# Nanobody design against 3-dehydroquinate dehydratase

Target, 3-dehydroquinate dehydratase from Lactobacillaceae: MTTKAVKLGRTELGVGRPKIAVPITGHTQEDIIAQAEKIYPEQPDIVEWRIDFFDDVTSKGLLKNAAVSLRTALKDIPILTTFRTKGEGGETLLSDQEYFDICRNILEFNQTDALDVELYHDTESVKSIVSEASEAGVVTIMSNHDFDKTPEQDDMVDRLVQMEKLGADVAKIAVMPHSTDDVLKLMSATNQAQNTLSTPVITMSMGDLGKVTRLSGEVFGSTVTFATVGAASAPGQIPLTNLRQELDDLKLN

Starting nanobody, numbered sequentially along the chain: QVQLQESGGGLVQAGGSLRLSCAASGISISSKEVAWYRQTPGKQRERIAIITTDGKIDYVDSVKGRFTISRDDAKNTMYLQMNSLIPEDTAVYYCNLVLLLDSAALHFWGRGTQVTVSS

This is the structural model for those sequences.
Amino acid sequence: MTTKAVKLGRTELGVGRPKIAVPITGHTQEDIIAQAEKIYPEQPDIVEWRIDFFDDVTSKGLLKNAAVSLRTALKDIPILTTFRTKGEGGETLLSDQEYFDICRNILEFNQTDALDVELYHDTESVKSIVSEASEAGVVTIMSNHDFDKTPEQDDMVDRLVQMEKLGADVAKIAVMPHSTDDVLKLMSATNQAQNTLSTPVITMSMGDLGKVTRLSGEVFGSTVTFATVGAASAPGQIPLTNLRQELDDLKLN
Amino acid sequence: QVQLQESGGGLVQAGGSLRLSCAASGISISSKEVAWYRQTPGKQRERIAIITTDGKIDYVDSVKGRFTISRDDAKNTMYLQMNSLIPEDTAVYYCNLVLLLDSAALHFWGRGTQVTVSS
Repeated sequence: MTTKAVKLGRTELGVGRPKIAVPITGHTQEDIIAQAEKIYPEQPDIVEWRIDFFDDVTSKGLLKNAAVSLRTALKDIPILTTFRTKGEGGETLLSDQEYFDICRNILEFNQTDALDVELYHDTESVKSIVSEASEAGVVTIMSNHDFDKTPEQDDMVDRLVQMEKLGADVAKIAVMPHSTDDVLKLMSATNQAQNTLSTPVITMSMGDLGKVTRLSGEVFGSTVTFATVGAASAPGQIPLTNLRQELDDLKLN
Repeated sequence: QVQLQESGGGLVQAGGSLRLSCAASGISISSKEVAWYRQTPGKQRERIAIITTDGKIDYVDSVKGRFTISRDDAKNTMYLQMNSLIPEDTAVYYCNLVLLLDSAALHFWGRGTQVTVSS
């Protein structure tokens, strides 16, 4: 199966080595812009705006102001806007209705290149937001996160296949390993998914134990990896400058 | 295991001062978001002071100028210096550490320490 390339602003997913995403987690518009200004000179491939950290995320007007300002600060760096729900590791607890309202607001503002859509919500609502994103010209990255364990290989592949069936442009899972077997299982599932799906996939085995999956996505088929600007300070995090060197060293010819 | 352990709470007269400490084990606080929250009975926890991942410090208006958050990365400890205390500052105070893990934010909390300001 040949992976379809997905254009995301000035970059392309599913082609070449893994693209590097850097998160922004500001609680206020001032904090968001300060982080963006620190990140911009480093020129990551993608900036992920974690709007679940934004204190005013449920205010449409304040969210729009932040979105416009962030677009300006990042210029042509592709933006992925993500509300990560609390059940999947996010900052803020909202109802399903509030979650989808925020997603729709983000699409309406027309300031983002991609939108994260979580797999496990009401299926018709998920299909609806994917269709609305397509109509707005916004790439959908459908996601699922397991912070407790690594599911069986077939289960992980089935989740990724379901994301493609629901119309996502990119399919993403992140899982928590408790053994080296779990890390290998995630890599094996990714390779199987790459041969099964036509959409690009993003996968990772979380934490310090899964750190190798942040470096080696070109080998096992993950198209995006995540880094921080500045020094790594948490298990599994890698600074952007180090990750670039490591991806260069691991580049396939 | 990640653990946060607060100390320094207690009873103090209005106008007085306290210094809260929060020692972390099982995780480094360096370059992570750290914060102090407080909670009065029947209300949700309120974030009152924060050091963001890029080192920016912010306070809610009710404590600005009176409270100072700080960190000592070598001791893996964060602090809240509380000056000019008023009875309205009476609450349980919690330290908080945020770990970004891929697309997730994991919060670690201390058990809380009671601060009581008598008039």

All structures and binding outcomes here were computed predictions, not measurements.

1. Ser31 to Thr, in CDR1, left predicted affinity essentially unaltered. The starting nanobody had no reliable pose, and the threonine only grazed target Ser233. The parent sequence was kept.

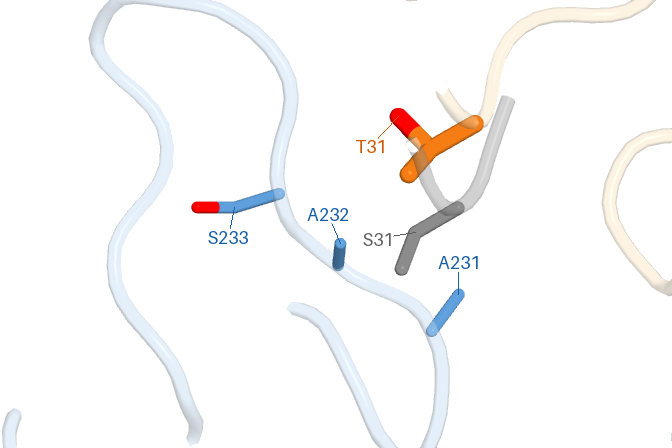
Ser31 to Thr near target Ala231, Ala232 and Ser233, with the old side chain gray, the new one orange and target residues blue. In every panel, a dashed line is a polar contact in that particular model; the text counts only contacts that most of the models share.

2. Ala104 to Arg, in CDR3, improved modelled binding. The nanobody now had a credible pose, with the arginine against target Gly89 and Phe147. Its long chain and flat guanidinium group probably reached loop surfaces that alanine could not. This mutant became the parent sequence.

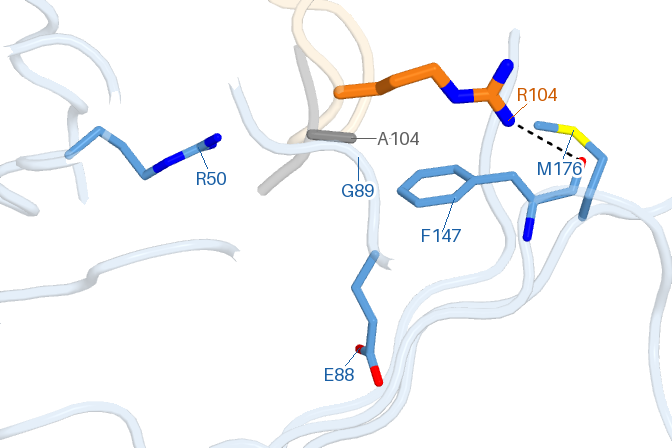
Ala104 to Arg, with target Arg50, Gly89 and Phe147.

3. The Leu99 to Trp mutant, in CDR3, was predicted to bind about as well as the parent sequence. The larger ring rested on target Ala234, which leucine had only brushed, and binder Lys56 gained a salt bridge to target Asp31. These additions brought no clear benefit, and the mutation was set aside.

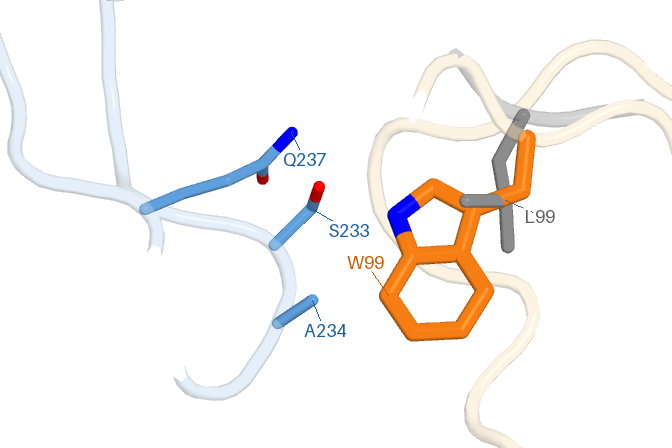
Leu99 to Trp, with target Ser233, Ala234 and Gln237.

4. Leu100 to Ala with Leu101 to Arg, both in CDR3, severely compromised predicted affinity. Leu100 had packed against target Pro23, Thr25 and Phe53, with a backbone hydrogen bond to Gln237, while Leu101 had lain on target Ala234 and Gln237. With one leucine shortened and the other replaced by a charge, no reliable pose remained. Either could have been responsible, and both were dropped.

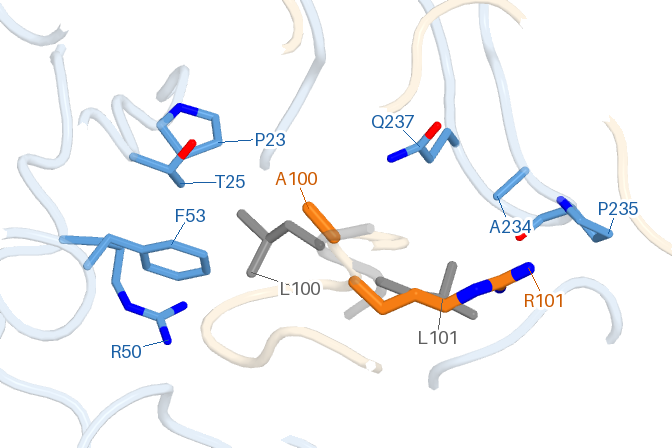
Leu100 to Ala and Leu101 to Arg, overlaid on the parent pose, with target Pro23, Phe53, Ala234 and Gln237.

5. Glu33 to Val in CDR1, with Arg104 to Gly in CDR3, reduced modelled binding. Glu33 had hydrogen-bonded to target His27, whereas valine made no stable contact. Glycine lacked the arginine's packing on target Gly89 and Phe147 and, in a changed pose, only skimmed Arg214, Gly236 and Gln237. The two losses could not be separated, and the parent sequence stood.

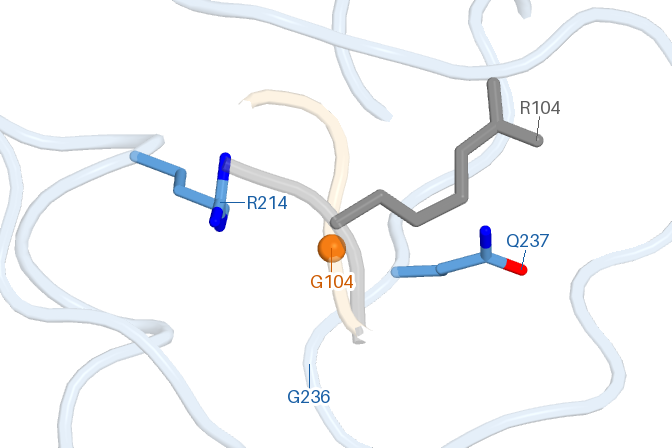
Arg104 to Gly, with the parent overlaid on the mutant's pose, near target Arg214, Gly236 and Gln237.

6. The Asp102 to Leu mutant, in CDR3, was expected to bind far less avidly than the parent sequence. The aspartate had formed a salt bridge with target Arg214, hydrogen-bonded to the Gly207 backbone and packed on Met206. Leucine is similar in size but can make neither polar bond, which probably explained why no dependable pose was found. Asp102 stayed.

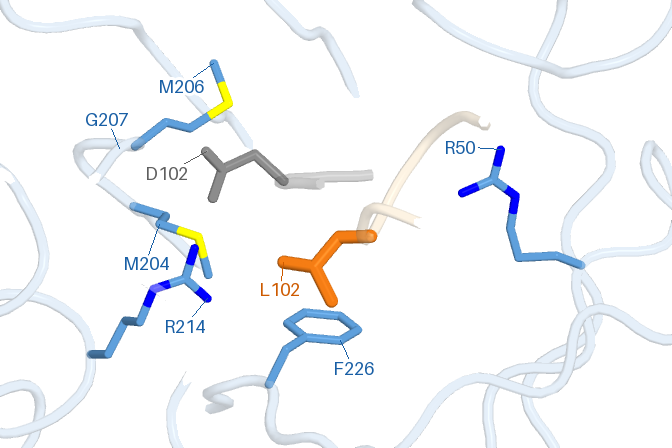
Asp102 to Leu, overlaid on the parent pose, with target Met206, Gly207 and Arg214.

7. Asp102 to Glu with Ser103 to Ala, both in CDR3, sharply lowered predicted affinity. The mutant had no reliable pose, although the parent had held target Arg214 through Asp102 and target Arg50 through a Ser103 backbone hydrogen bond. Glutamate kept the charge but may have been too long, or the change at 103 may have been at fault. Neither was kept.

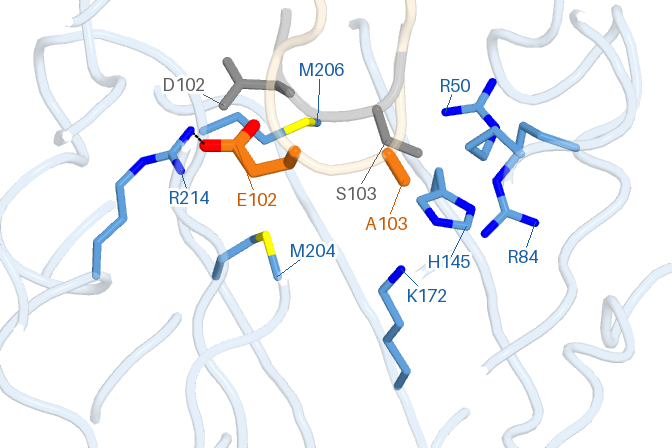
Asp102 to Glu and Ser103 to Ala, with target Arg50, Met206 and Arg214.

8. Leu101 to Arg, this time alone, greatly reduced modelled binding. The leucine's packing on target Ala234 and Gln237 gave way to an uncertain pose, suggesting that the spot suited a compact nonpolar group better than a long, charged one. This rejected mutation was enough to account for mutant 4, leaving the cost of Leu100 to Ala unknown.

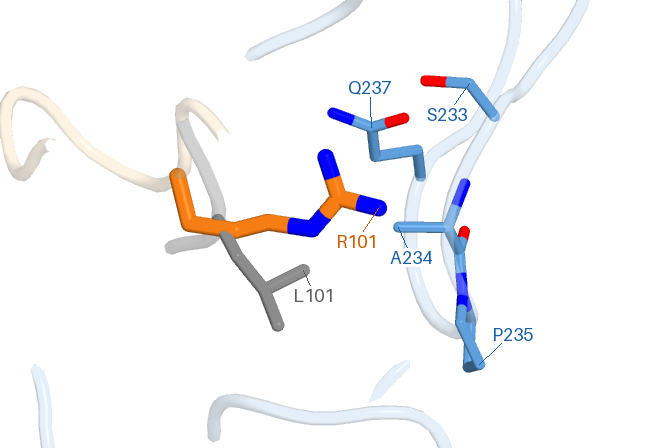
Leu101 to Arg, overlaid on the parent pose, with target Ala234, Pro235 and Gln237.

9. The mutant combining Leu101 to His and Arg104 to Leu was predicted to bind far more weakly than the parent sequence. It put a polar ring where leucine had met target Ala234 and Gln237, and removed the arginine from target Gly89 and Phe147. No convincing pose emerged. Both positions had mattered before, so neither could be singled out, and the parent was retained.

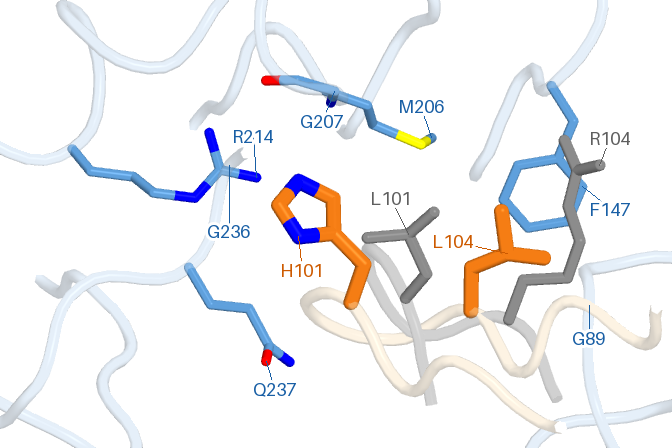
Leu101 to His and Arg104 to Leu, with target Gly89, Phe147 and Gln237.

10. Asp54 to Gly, in CDR2, improved predicted affinity. The aspartate had packed on target Ala34 and hydrogen-bonded to the Gln35 backbone, while glycine bonded through its own backbone to target Asp31. Binder Thr52 gained a hydrogen bond to Asp31, Lys56 packed against it, and binder Lys32 bonded to target Ser233. Removing a negative charge plausibly let CDR2 settle against this acidic stretch of helix. The mutant became the parent sequence.

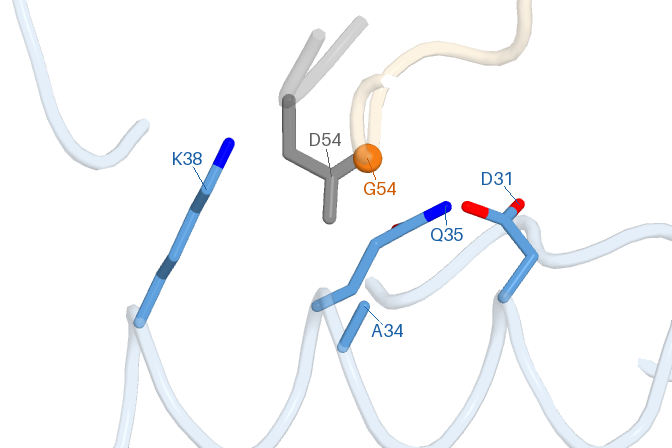
Asp54 to Gly, with target Asp31, Ala34, Gln35 and Lys38.

11. Leu99 to Tyr with Asp102 to Phe, both in CDR3, reduced modelled binding. Tyrosine packed on target Ala234, as leucine did in this parent. Phenylalanine lay against target Met204, Met206, Gly207 and Arg214, but without the aspartate's salt bridge and hydrogen bond. Binder Leu101 also shifted from target Gln237 to Gly236. The missing polar bonds were the likelier cause, although this pair did not isolate them. Both mutations were discarded.

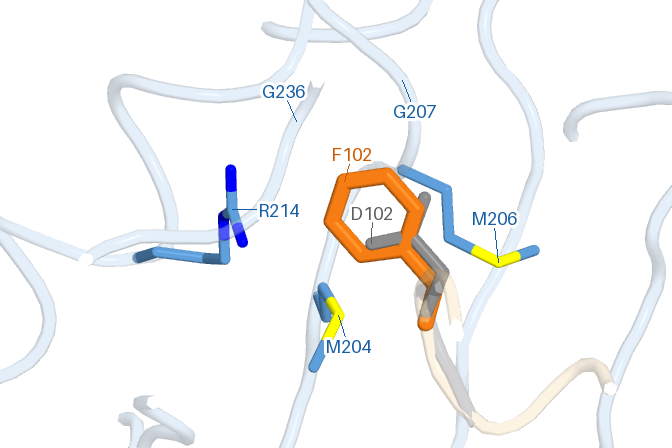
Asp102 to Phe, with target Met204, Met206, Gly207 and Arg214.

12. The CDR3 mutant carrying Leu100 to Pro and His107 to Gln was expected to bind much less avidly than the parent sequence. Leu100 had packed on target Pro23 and Phe53 and made a backbone hydrogen bond to Gln237, while His107 had bonded to target Glu91. Proline restricts the backbone and lacks an amide hydrogen, so it may have distorted the loop, but the glutamine could also have contributed. The mutant had no trustworthy pose and was dropped.

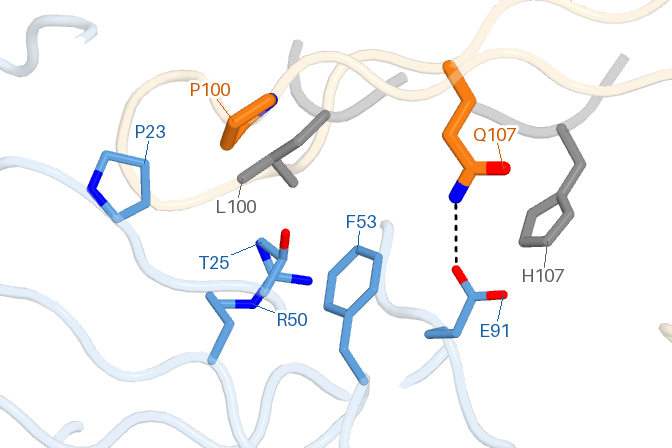
Leu100 to Pro and His107 to Gln, with target Pro23, Phe53 and Glu91.

13. Lys56 to Asn, in CDR2, left predicted affinity about the same. Lysine had packed on target Glu30, Asp31 and Ala34 and formed a salt bridge with Glu30, whereas asparagine hardly reached them. The bridge apparently added little, as is common for ion pairs exposed to water. The parent sequence kept Lys56.

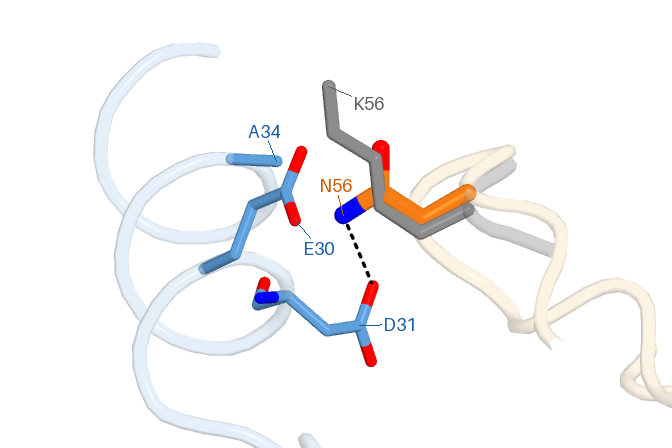
Lys56 to Asn, with target Glu30, Asp31 and Ala34.

14. Gly54 to Ser in CDR2, with Leu99 to Trp in CDR3, improved modelled binding. The small, neutral serine hydrogen-bonded to target Asp31 and added packing on Ala34 and Gln35. Tryptophan covered target Ala234, as leucine had, and binder Lys32 lost its bond to target Ser233. The neutral result of mutant 3 pointed toward the serine, but it came from an earlier parent, so the credit remained uncertain. Both mutations were carried forward.

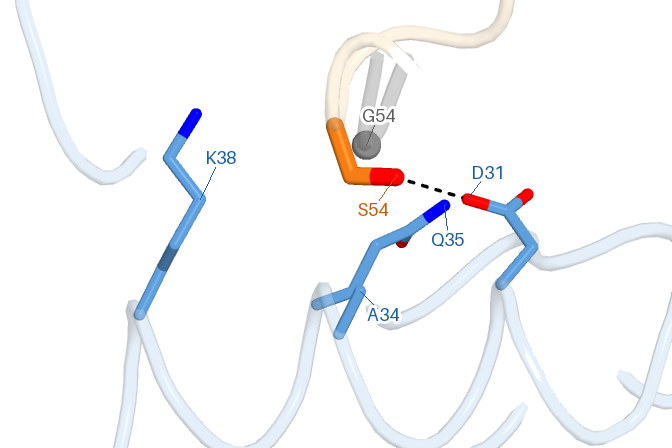
Gly54 to Ser, with target Asp31, Ala34 and Gln35.

15. The mutant with Ser31 to Thr in CDR1 and Thr52 to Ile in CDR2 was predicted to bind far less well than the parent sequence. Binder Thr31 gained packing on target Ala232. Isoleucine still touched target Asp31 but had no hydroxyl to bond with it. Binder Ser54 and Lys56 also lost their hold on that aspartate, and binder Asp58 came close to the like charges of target Glu30 and Asp31. Disruption of this polar network seemed the likelier cause, though Thr31 had been tested alone only in a design without a reliable pose. Neither mutation was kept.

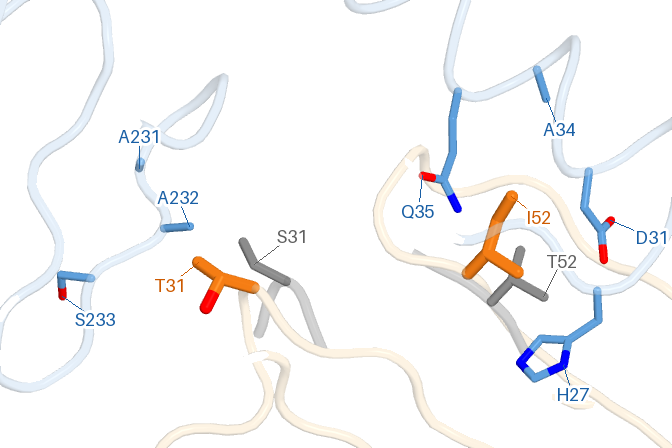
Ser31 to Thr and Thr52 to Ile, with target His27, Asp31 and Ala232.

16. Asp58 to Glu in CDR2, with Ser103 to Gly in CDR3, improved predicted affinity. Asp58 had sat near the like charge of target Asp55. The longer glutamate packed on and hydrogen-bonded to target Thr28, although it now lay near Glu30. Glycine gave up the serine's side-chain bond to target Arg50 but kept the backbone one. The new Thr28 contact or extra loop flexibility might have helped, and the pair became the parent sequence together.

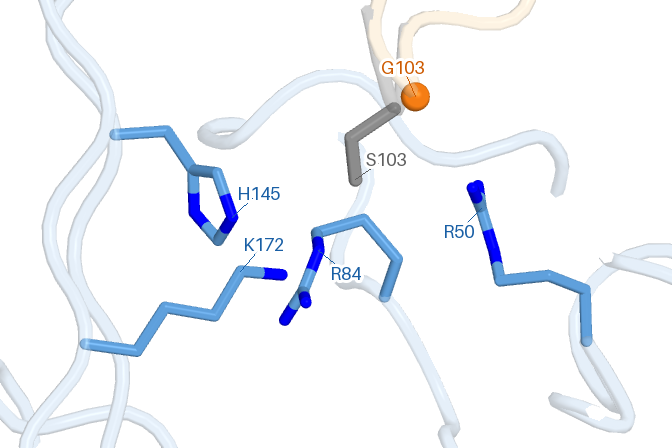
Ser103 to Gly, with target Arg50, Arg84, His145 and Lys172.

17. Ser54 to Glu, in CDR2, greatly reduced modelled binding. Glutamate formed a salt bridge with target Lys38 and still touched Gln35, but lost the serine's hydrogen bond to Asp31 and its packing on Ala34. Binder Lys56 also left target Ala34, and binder Leu100 left target Pro23. As with the original Asp54, an acid seemed ill suited to the neighborhood of target Asp31, even with a lysine to pair with. Ser54 was retained.

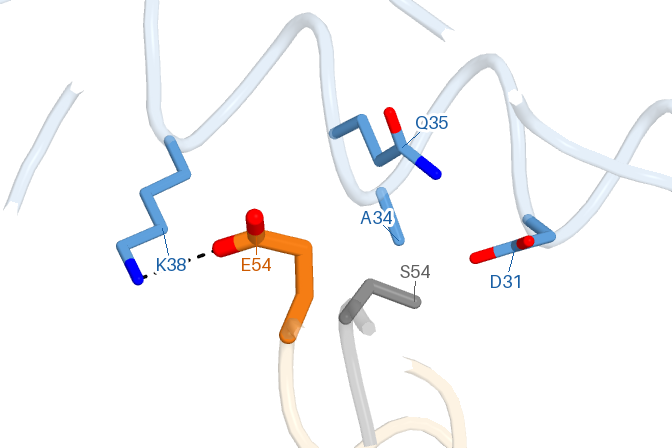
Ser54 to Glu, with target Asp31, Ala34, Gln35 and Lys38.

The best design was mutant 16, which had a confidently modelled interface and was predicted to bind far better than the start. Its net mutations were Asp54 to Ser, Asp58 to Glu, Leu99 to Trp, Ser103 to Gly and Ala104 to Arg.

Final sequence: QVQLQESGGGLVQAGGSLRLSCAASGISISSKEVAWYRQTPGKQRERIAIITTSGKIEYVDSVKGRFTISRDDAKNTMYLQMNSLIPEDTAVYYCNLVWLLDGRALHFWGRGTQVTVSS

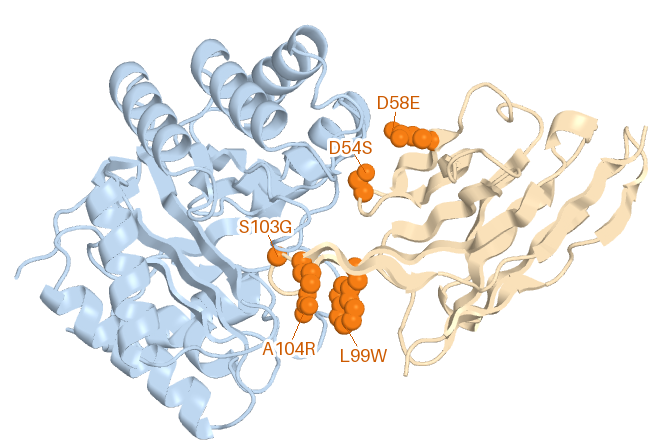
The final complex, with the target pale blue, the nanobody pale orange and side chains that differ from the start as orange spheres.

In CDR3, the predictions favored a short acid at binder position 102 for target Arg214 and the Gly207 backbone, leucine at 101 against target Gln237, and arginine at 104 against target Gly89 and Phe147. Leu100 on target Pro23 and Phe53, Gly103 at target Arg50 and His107 at target Glu91 completed this patch, although those positions were only changed in pairs. Position 99 accepted leucine or tryptophan.

Around the target helix bearing Asp31, the predictions favored small, neutral residues able to donate hydrogen bonds, namely binder Thr52 and Ser54. Binder Glu33 and Glu58 supplied bonds to target His27 and Thr28, while the Lys56 salt bridge appeared dispensable. The clearest things to avoid were an acid at binder position 54, arginine at 101 and a hydrophobic replacement for Asp102, with stripping the hydroxyl from position 52 a probable further hazard.